# Minibinder mutations against Schistosoma dynein light chain

Target, dynein light chain from Schistosoma: MENSKEKMEKMEHYAVEVTLEAMDQCTSHDSIADYIEKIFNTTYSGSWHCKVGKSFGSFDSYDSEYFFHYYIGNLAVFLYKSKQSTSLI

Starting binder: PPRRRWVAGVKPPIPLSEEVERRLERYVLERMSREDLEDGEEDVFYDPDSDIRVRVRFILVEEN

In silico complex, binder last:
């Protein structure tokens, strides 16, 4: 059983790997963000959102535990989970 | 050989303003451009205008 810190570190590492894959598959910041977001929505519970590049500013209604921010070279990535999941089945 | 690329993980204590985020980006890019950065190195970005400290961890990853 992993502790919360180890879980978050592994998830961030996976996010970086997915981002590198997205950069190989896509050429625009928006398409890279869409790629990452789709993978995280498929892989993890909740509603995930991703911003890539110049999308600075507020991130409304997000869960601070599931907020990842990193730079890969000059590419800024923000990947985060909505504060409350809508029960859509 | 595979290309290597820097990744900077950022853990801001609070949501950063657009201005502070831009200064952080400049700091990160400048650090990544230097030859003295080591894999796993951690540092703290300090923004004196806002008195905000942001932990940054630099990790060298390989591209395939």
């Amino acid at each position: 059983m992993e502790n919360s810190k180890e879980k978050m570190e592994k998830m961030e590492h996976y996010a970086v790997e997915v981002t590198l894959e997205a950069m190989d598959q896509c050429t625009s910041h928006d398409s890279i963000a869409d790629y990452i977001e789709k993978i995280f929505n498929t892989t993890y519970s909740g509603s995930w959102h991703c911003k890539v590049g110049k999308s600075f500013g507020s991130f409304d209604s997000y869960d601070s535990e599931y907020f990842f921010h990193y730079y890969i070279g000059n590419l800024a990535v923000f990947l985060y989970k909505s504060k409350q999941s809508t029960s859509l089945i | 050989p595979p290309r290597r690329r820097w990744v900077a993980g950022v853990k801001p204590p609070i949501p950063l303003s657009e201005e502070v985020e831009r200064r952080l980006e400049r700091y990160v890019l400048e650090r990544m451009s230097r030859e003295d950065l080591e894999d796993g190195e951690e540092d703290v970005f300090y923004d004196p205008d806002s008195d905000i400290r942001v932990r940054v961890r630099f990790i060298l990853v390989e591209e395939n």

All structures and binding outcomes described here were computed, and none was measured.

## The binder's helix and outlying strand positions

Round 1 tried E25→R, and the modelled interface deteriorated. On the binder's helix, glutamate had rested against target Y71. Arginine kept that contact and reached target K54, hydrogen-bonding to its backbone, but placing a positive charge near that lysine may have outweighed the gain.

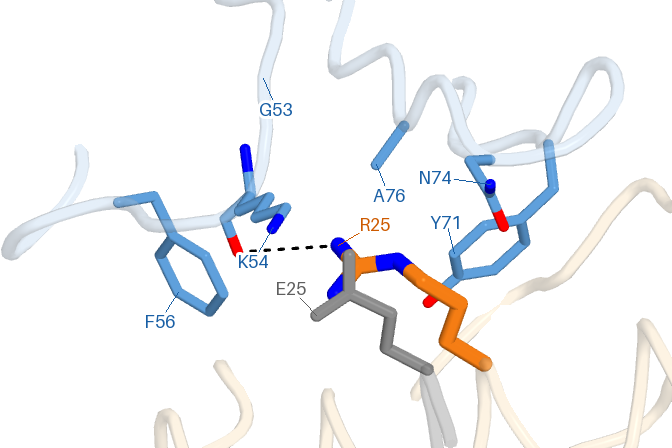
E25→R near target K54 and Y71, with the old side chain gray, the new one orange and target residues blue. In every panel, a dashed line is a polar contact in that particular model; some don't hold up in repeat predictions, and the text doesn't count them.

In round 2, K11→H improved predicted binding and entered the working design. Lysine, on the binder's first strand, had only grazed target E12 and F67. Histidine hydrogen-bonded to E12, perhaps because its shorter, stiffer side chain held a donor in place.

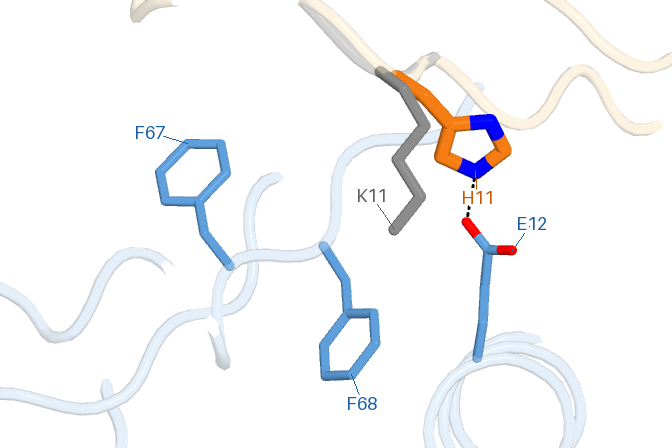
K11→H beside target E12, F67 and F68.

E62→D underperformed in silico in round 3. Both acids, on the third strand, scarcely reached target L20. Elsewhere, binder P13 and P15 gained contacts while binder E18 left target F56, but nothing local explained the result.

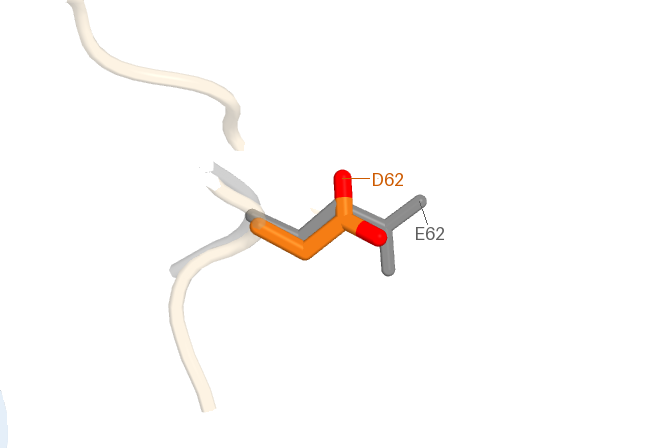
E62→D, with no target residue close enough to draw.

Round 4 combined E21→F + E25→R + L29→Q along the helix and was computed to be unfavorable. Phenylalanine still lay against target F56, H69 and F78 but gave up glutamate's hydrogen bonds to H69 and Y71. The arginine and glutamine bonded to the target backbone at N74 and G73, respectively. Since E25→R had already cost something alone, phenylalanine could not be judged here.

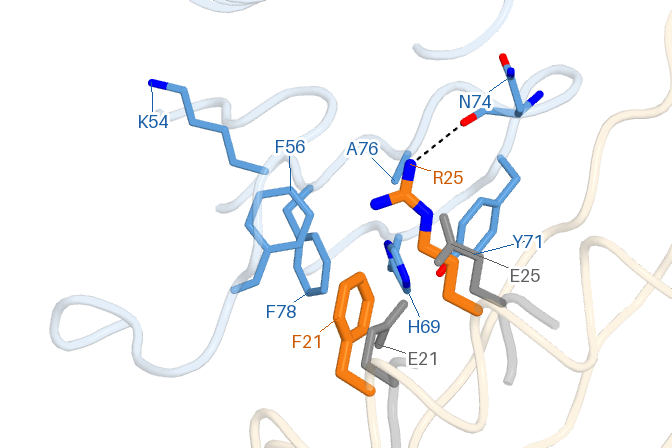
E21→F + E25→R among target K54, F56, H69, Y71 and F78.

With L29→F in round 5, predicted binding was reduced. The ring met target N74 just as leucine had, so the extra bulk apparently found nothing useful on this polar loop.

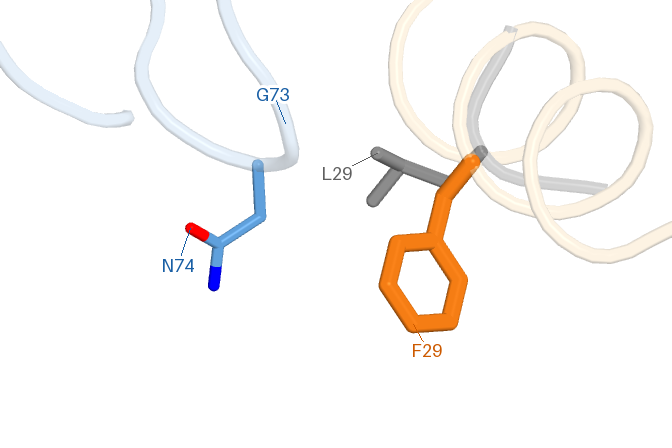
L29→F next to target G73 and N74.

Round 6, R5→Y + E62→L + N64→G, also underperformed in silico. On the first strand, tyrosine extended arginine's contact with target I72 to L20 and M23, a plausible hydrophobic fit. Positions 62 and 64 lost their faint contacts with target L20 and D24. The cost could not be assigned to any one mutation.

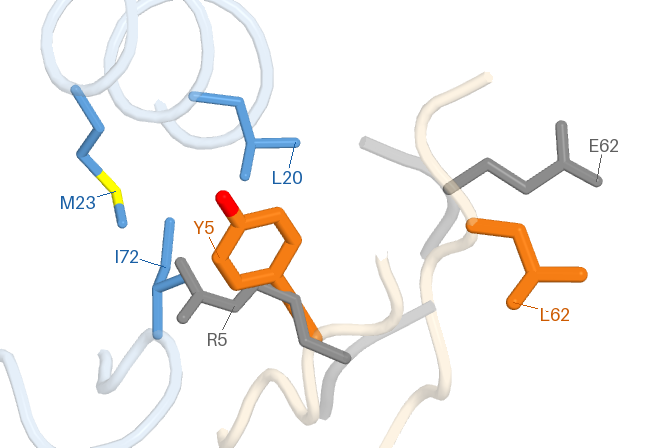
R5→Y + E62→L with target L20, M23 and I72.

## The strand pairing at target Y71

Round 7 made A8→G, and the modelled interface deteriorated sharply. The backbone hydrogen bond to target Y71 survived, though binder E21 lost contact with target F56. Glycine probably made this paired strand too flexible, and it also removed a methyl group beside Y71.

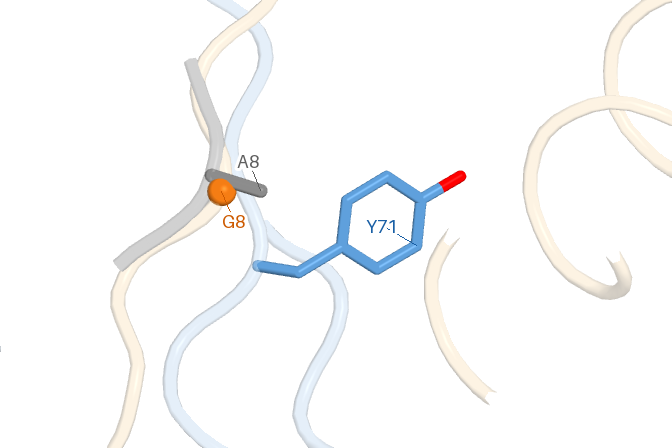
A8→G opposite target Y71.

A8→K + R22→M + E63→V, in round 8, was computed to be strongly unfavorable. Alanine had paired with target Y71, while binder R22 and E63 had only brushed target F56 and L20. The mutant could not be placed reliably on the target, leaving no new contacts to interpret.

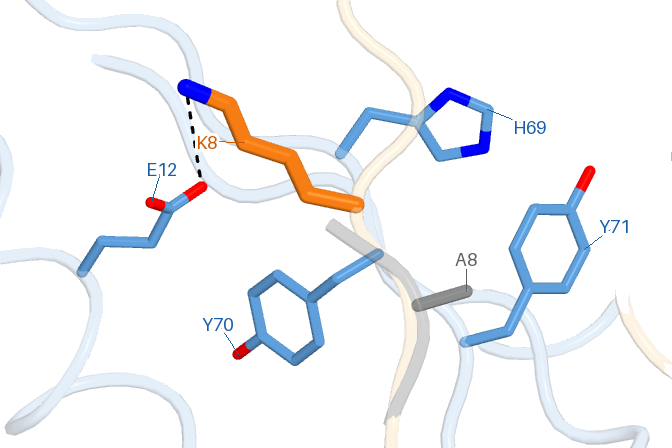
A8→K near target E12, H69, Y70 and Y71.

In round 9, V7→Y + A8→F + V28→Y greatly reduced predicted binding. Each ring added contacts: Y7 with target E12 and H13, F8 with target Y71, and Y28 with the target's G73–N74 loop. Yet binder W6 lost its backbone hydrogen bond to G73, and the helix lost contacts with target F56 and N74. Together, the larger side chains may have wedged the partners apart.

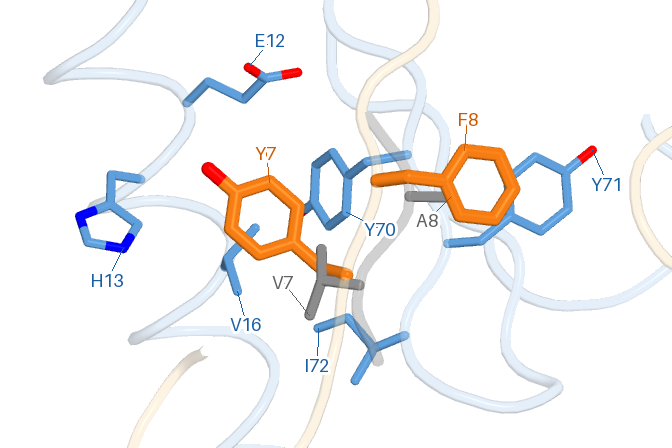
V7→Y + A8→F against target E12, H13, V16, Y71 and I72.

## Around the target's aromatic patch

The modelled interface deteriorated with L24→N in round 10. Leucine, on the helix, had hardly reached target H69, whereas asparagine hydrogen-bonded to Y71. However, binder E18 and E21 came off target F56, and E21 stopped packing on H69, suggesting that leucine had helped seat the helix.

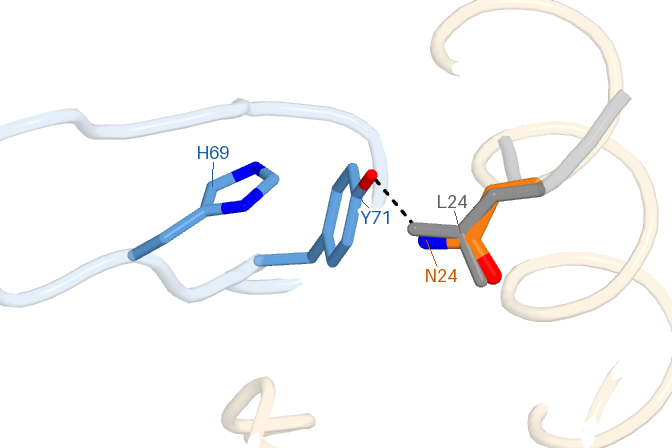
L24→N beside target H69 and Y71.

Round 11 tested E21→R, which underperformed badly in silico. Glutamate had touched target F56, H69 and F78 and hydrogen-bonded to H69 and Y71. Arginine retained only F78, and binder E18 also left F56. A long, positive side chain seemed a poor match for this cluster of rings.

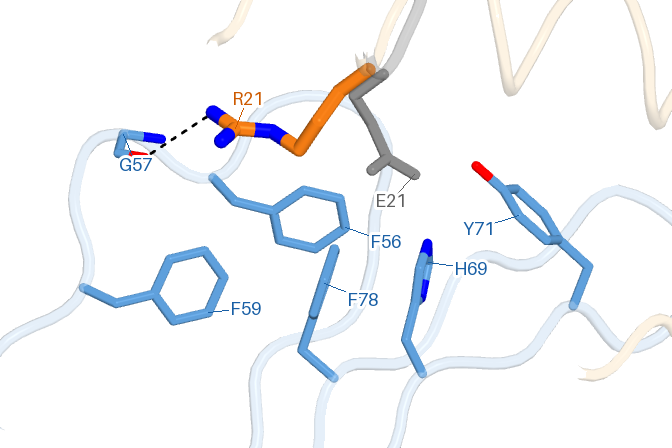
E21→R facing target F56, H69, Y71 and F78.

For W6→F + E21→K + L29→Q in round 12, predicted binding fell steeply. The original residues had contacted target G73, the aromatic patch and N74, respectively, but the mutant had no dependable binding arrangement. Lysine may have shared arginine's problem at position 21, although it was not tested alone.

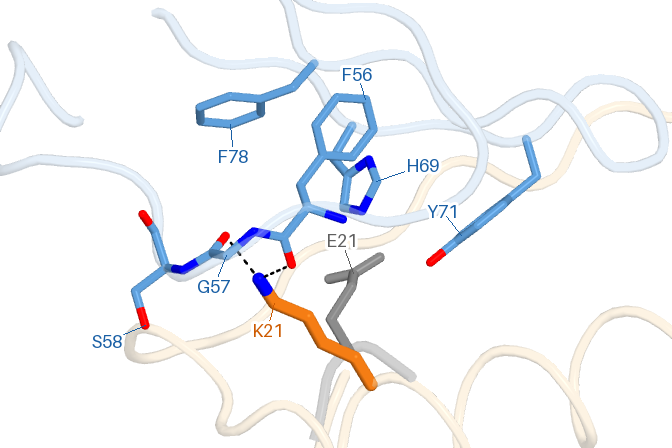
E21→K near target F56, H69, Y71 and F78.

A8→Y, in round 13, was computed to be highly unfavorable. Tyrosine kept the backbone bond to target Y71 and packed against that residue, but the binder shifted, breaking the bond from its W6 to target G73 and drawing its E18 and E21 off target F56. With glycine also poorly tolerated, position 8 appeared to need a side chain, but a small one.

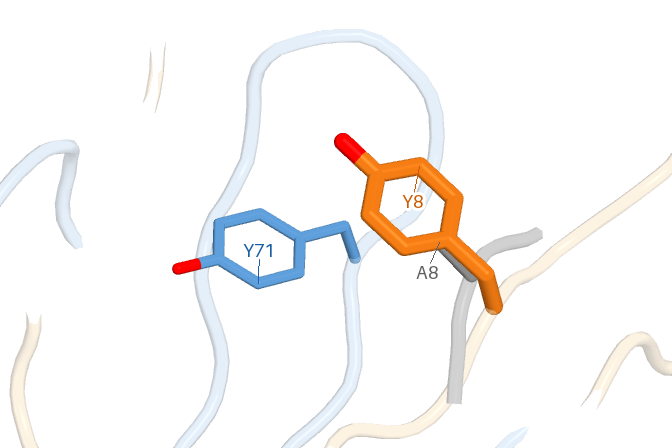
A8→Y opposite target Y71.

Round 14 brought G9→L + E21→F + E25→D, which outperformed the working design in silico and replaced it. Leucine packed against target E12, which glycine had only skimmed. Phenylalanine gave up glutamate's hydrogen bonds but added target F67 to F56, H69 and F78. Aspartate, where glutamate had only leaned on target Y71, hydrogen-bonded to it, touched F56 and formed a salt bridge with K54. That charge pairing fitted the earlier result with arginine, though the mutations' separate contributions were unresolved.

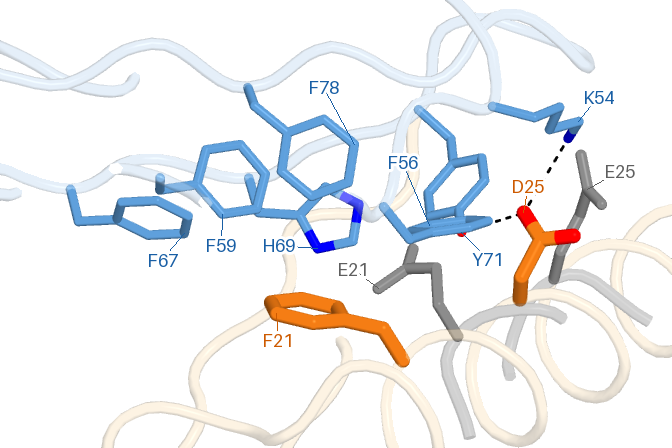
E21→F + E25→D among target K54, F56, F67, H69, Y71 and F78.

## The target's helical flank and aromatic patch

In round 15, V61→A reduced predicted binding. A marginal contact from the third strand to target L20 disappeared, and binder D25 packed less well on target Y71. Valine may have been supporting the binder's own sheet, but the contacts did not settle this.

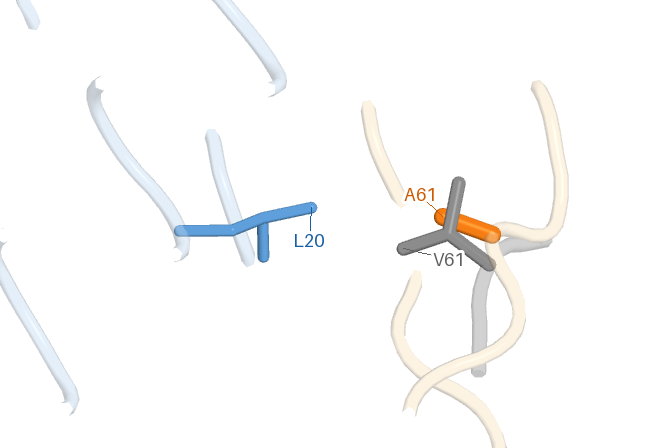
V61→A near target L20.

Predicted binding was essentially unchanged by L9→K in round 16, so leucine stayed. Lysine lay against target E12 as leucine had, with no salt bridge, while binder H11 lost some packing there. Position 9 evidently accepted either side chain.

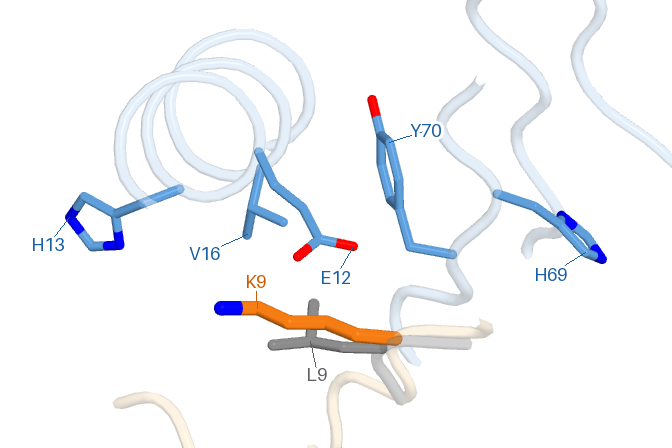
L9→K beside target E12, H13 and V16.

Round 17 made H11→R, and the modelled interface deteriorated. Arginine replaced histidine's hydrogen bond and packing at target E12 with a salt bridge. Histidine had now done better than both long, positive residues, suggesting that fit mattered more here than charge.

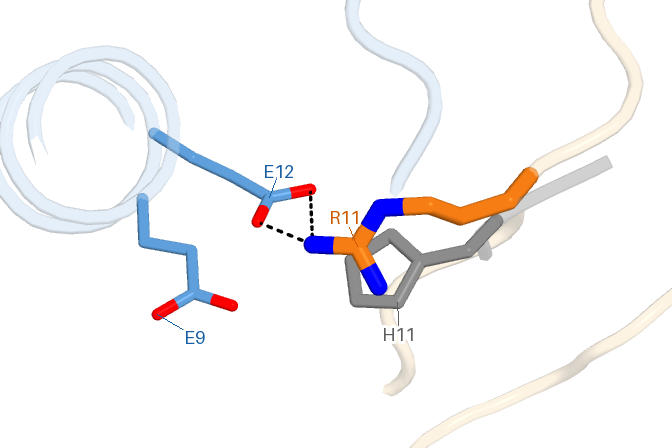
H11→R near target E9 and E12.

R5→W was computed to be favorable in round 18 and was carried forward. Arginine had touched only target I72, while tryptophan also covered L20 and M23, probably burying more hydrophobic surface. Tyrosine had reached the same residues in round 6, so the companion mutations may have caused that setback.

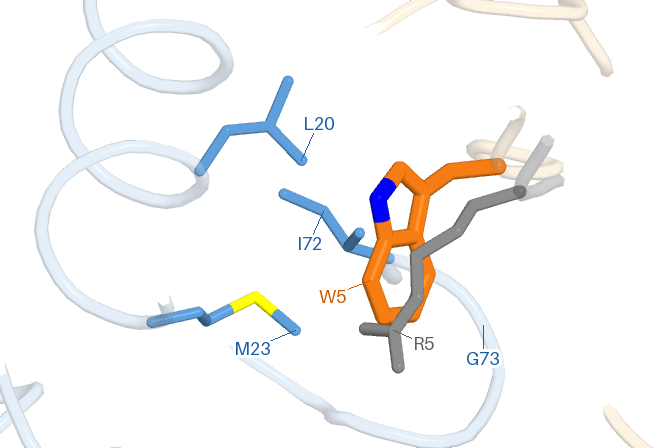
W5, introduced by R5→W, against target L20, M23 and I72.

Round 19 tried W5→R + F21→E + L29→Q, and predicted binding was greatly reduced. Arginine surrendered target L20 and M23. Glutamate hydrogen-bonded to target H69 and kept F78, but lost F56, F59 and F67. Glutamine bonded to the target's G73 backbone while losing leucine's contact with Y71. Binder R22 and D25 also left target F56, consistent with a broad loss of packing.

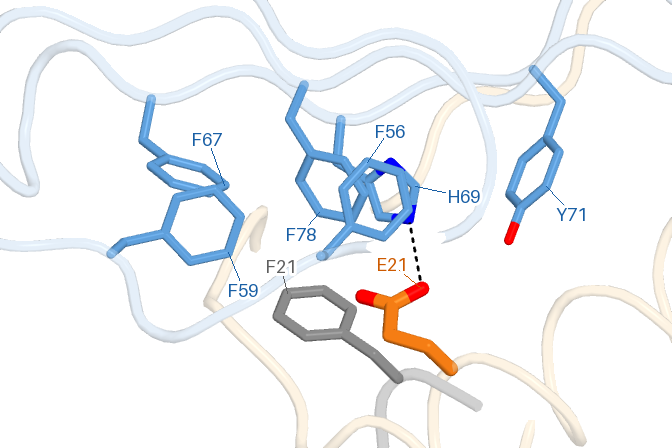
F21→E facing target F56, F59, F67, H69, Y71 and F78.

## What the target wants from a binder

The best design came from round 18 and carried R5→W + G9→L + K11→H + E21→F + E25→D. It far outperformed the starting binder in silico, with a confidently predicted interface.

Final binder: PPRRWWVALVHPPIPLSEEVFRRLDRYVLERMSREDLEDGEEDVFYDPDSDIRVRVRFILVEEN

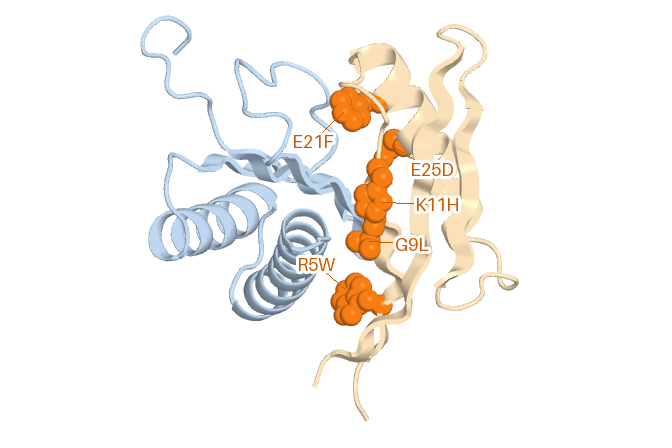
The final complex, with the target pale blue, the binder pale orange and side chains that differ from the start as orange spheres.

The predictions favor a binder strand that pairs through the backbones of positions 6, 8 and 10 with target G73, Y71 and H69. Along it, they favor tryptophan at 5 over target L20, M23 and I72, alanine at 8, and histidine at 11 to hydrogen-bond with target E12. Valines at 7 and 10 supplied packing, and position 9 took leucine or lysine about equally well.

On the helix, the favored combination was phenylalanine at 21 among target F56, F59, F67, H69 and F78, with aspartate at 25 engaging target K54 and Y71. Binder V28, L29 and M32 added packing around that tyrosine, and L24 and V61 seemed worth keeping despite little direct contact.

The predictions argue against glycine or bulky residues at 8, arginine at 11, 21 or 25, and phenylalanine at 29. Above all, they disfavor gaining a local contact at the expense of the strand pairing or the helix's seat on target F56.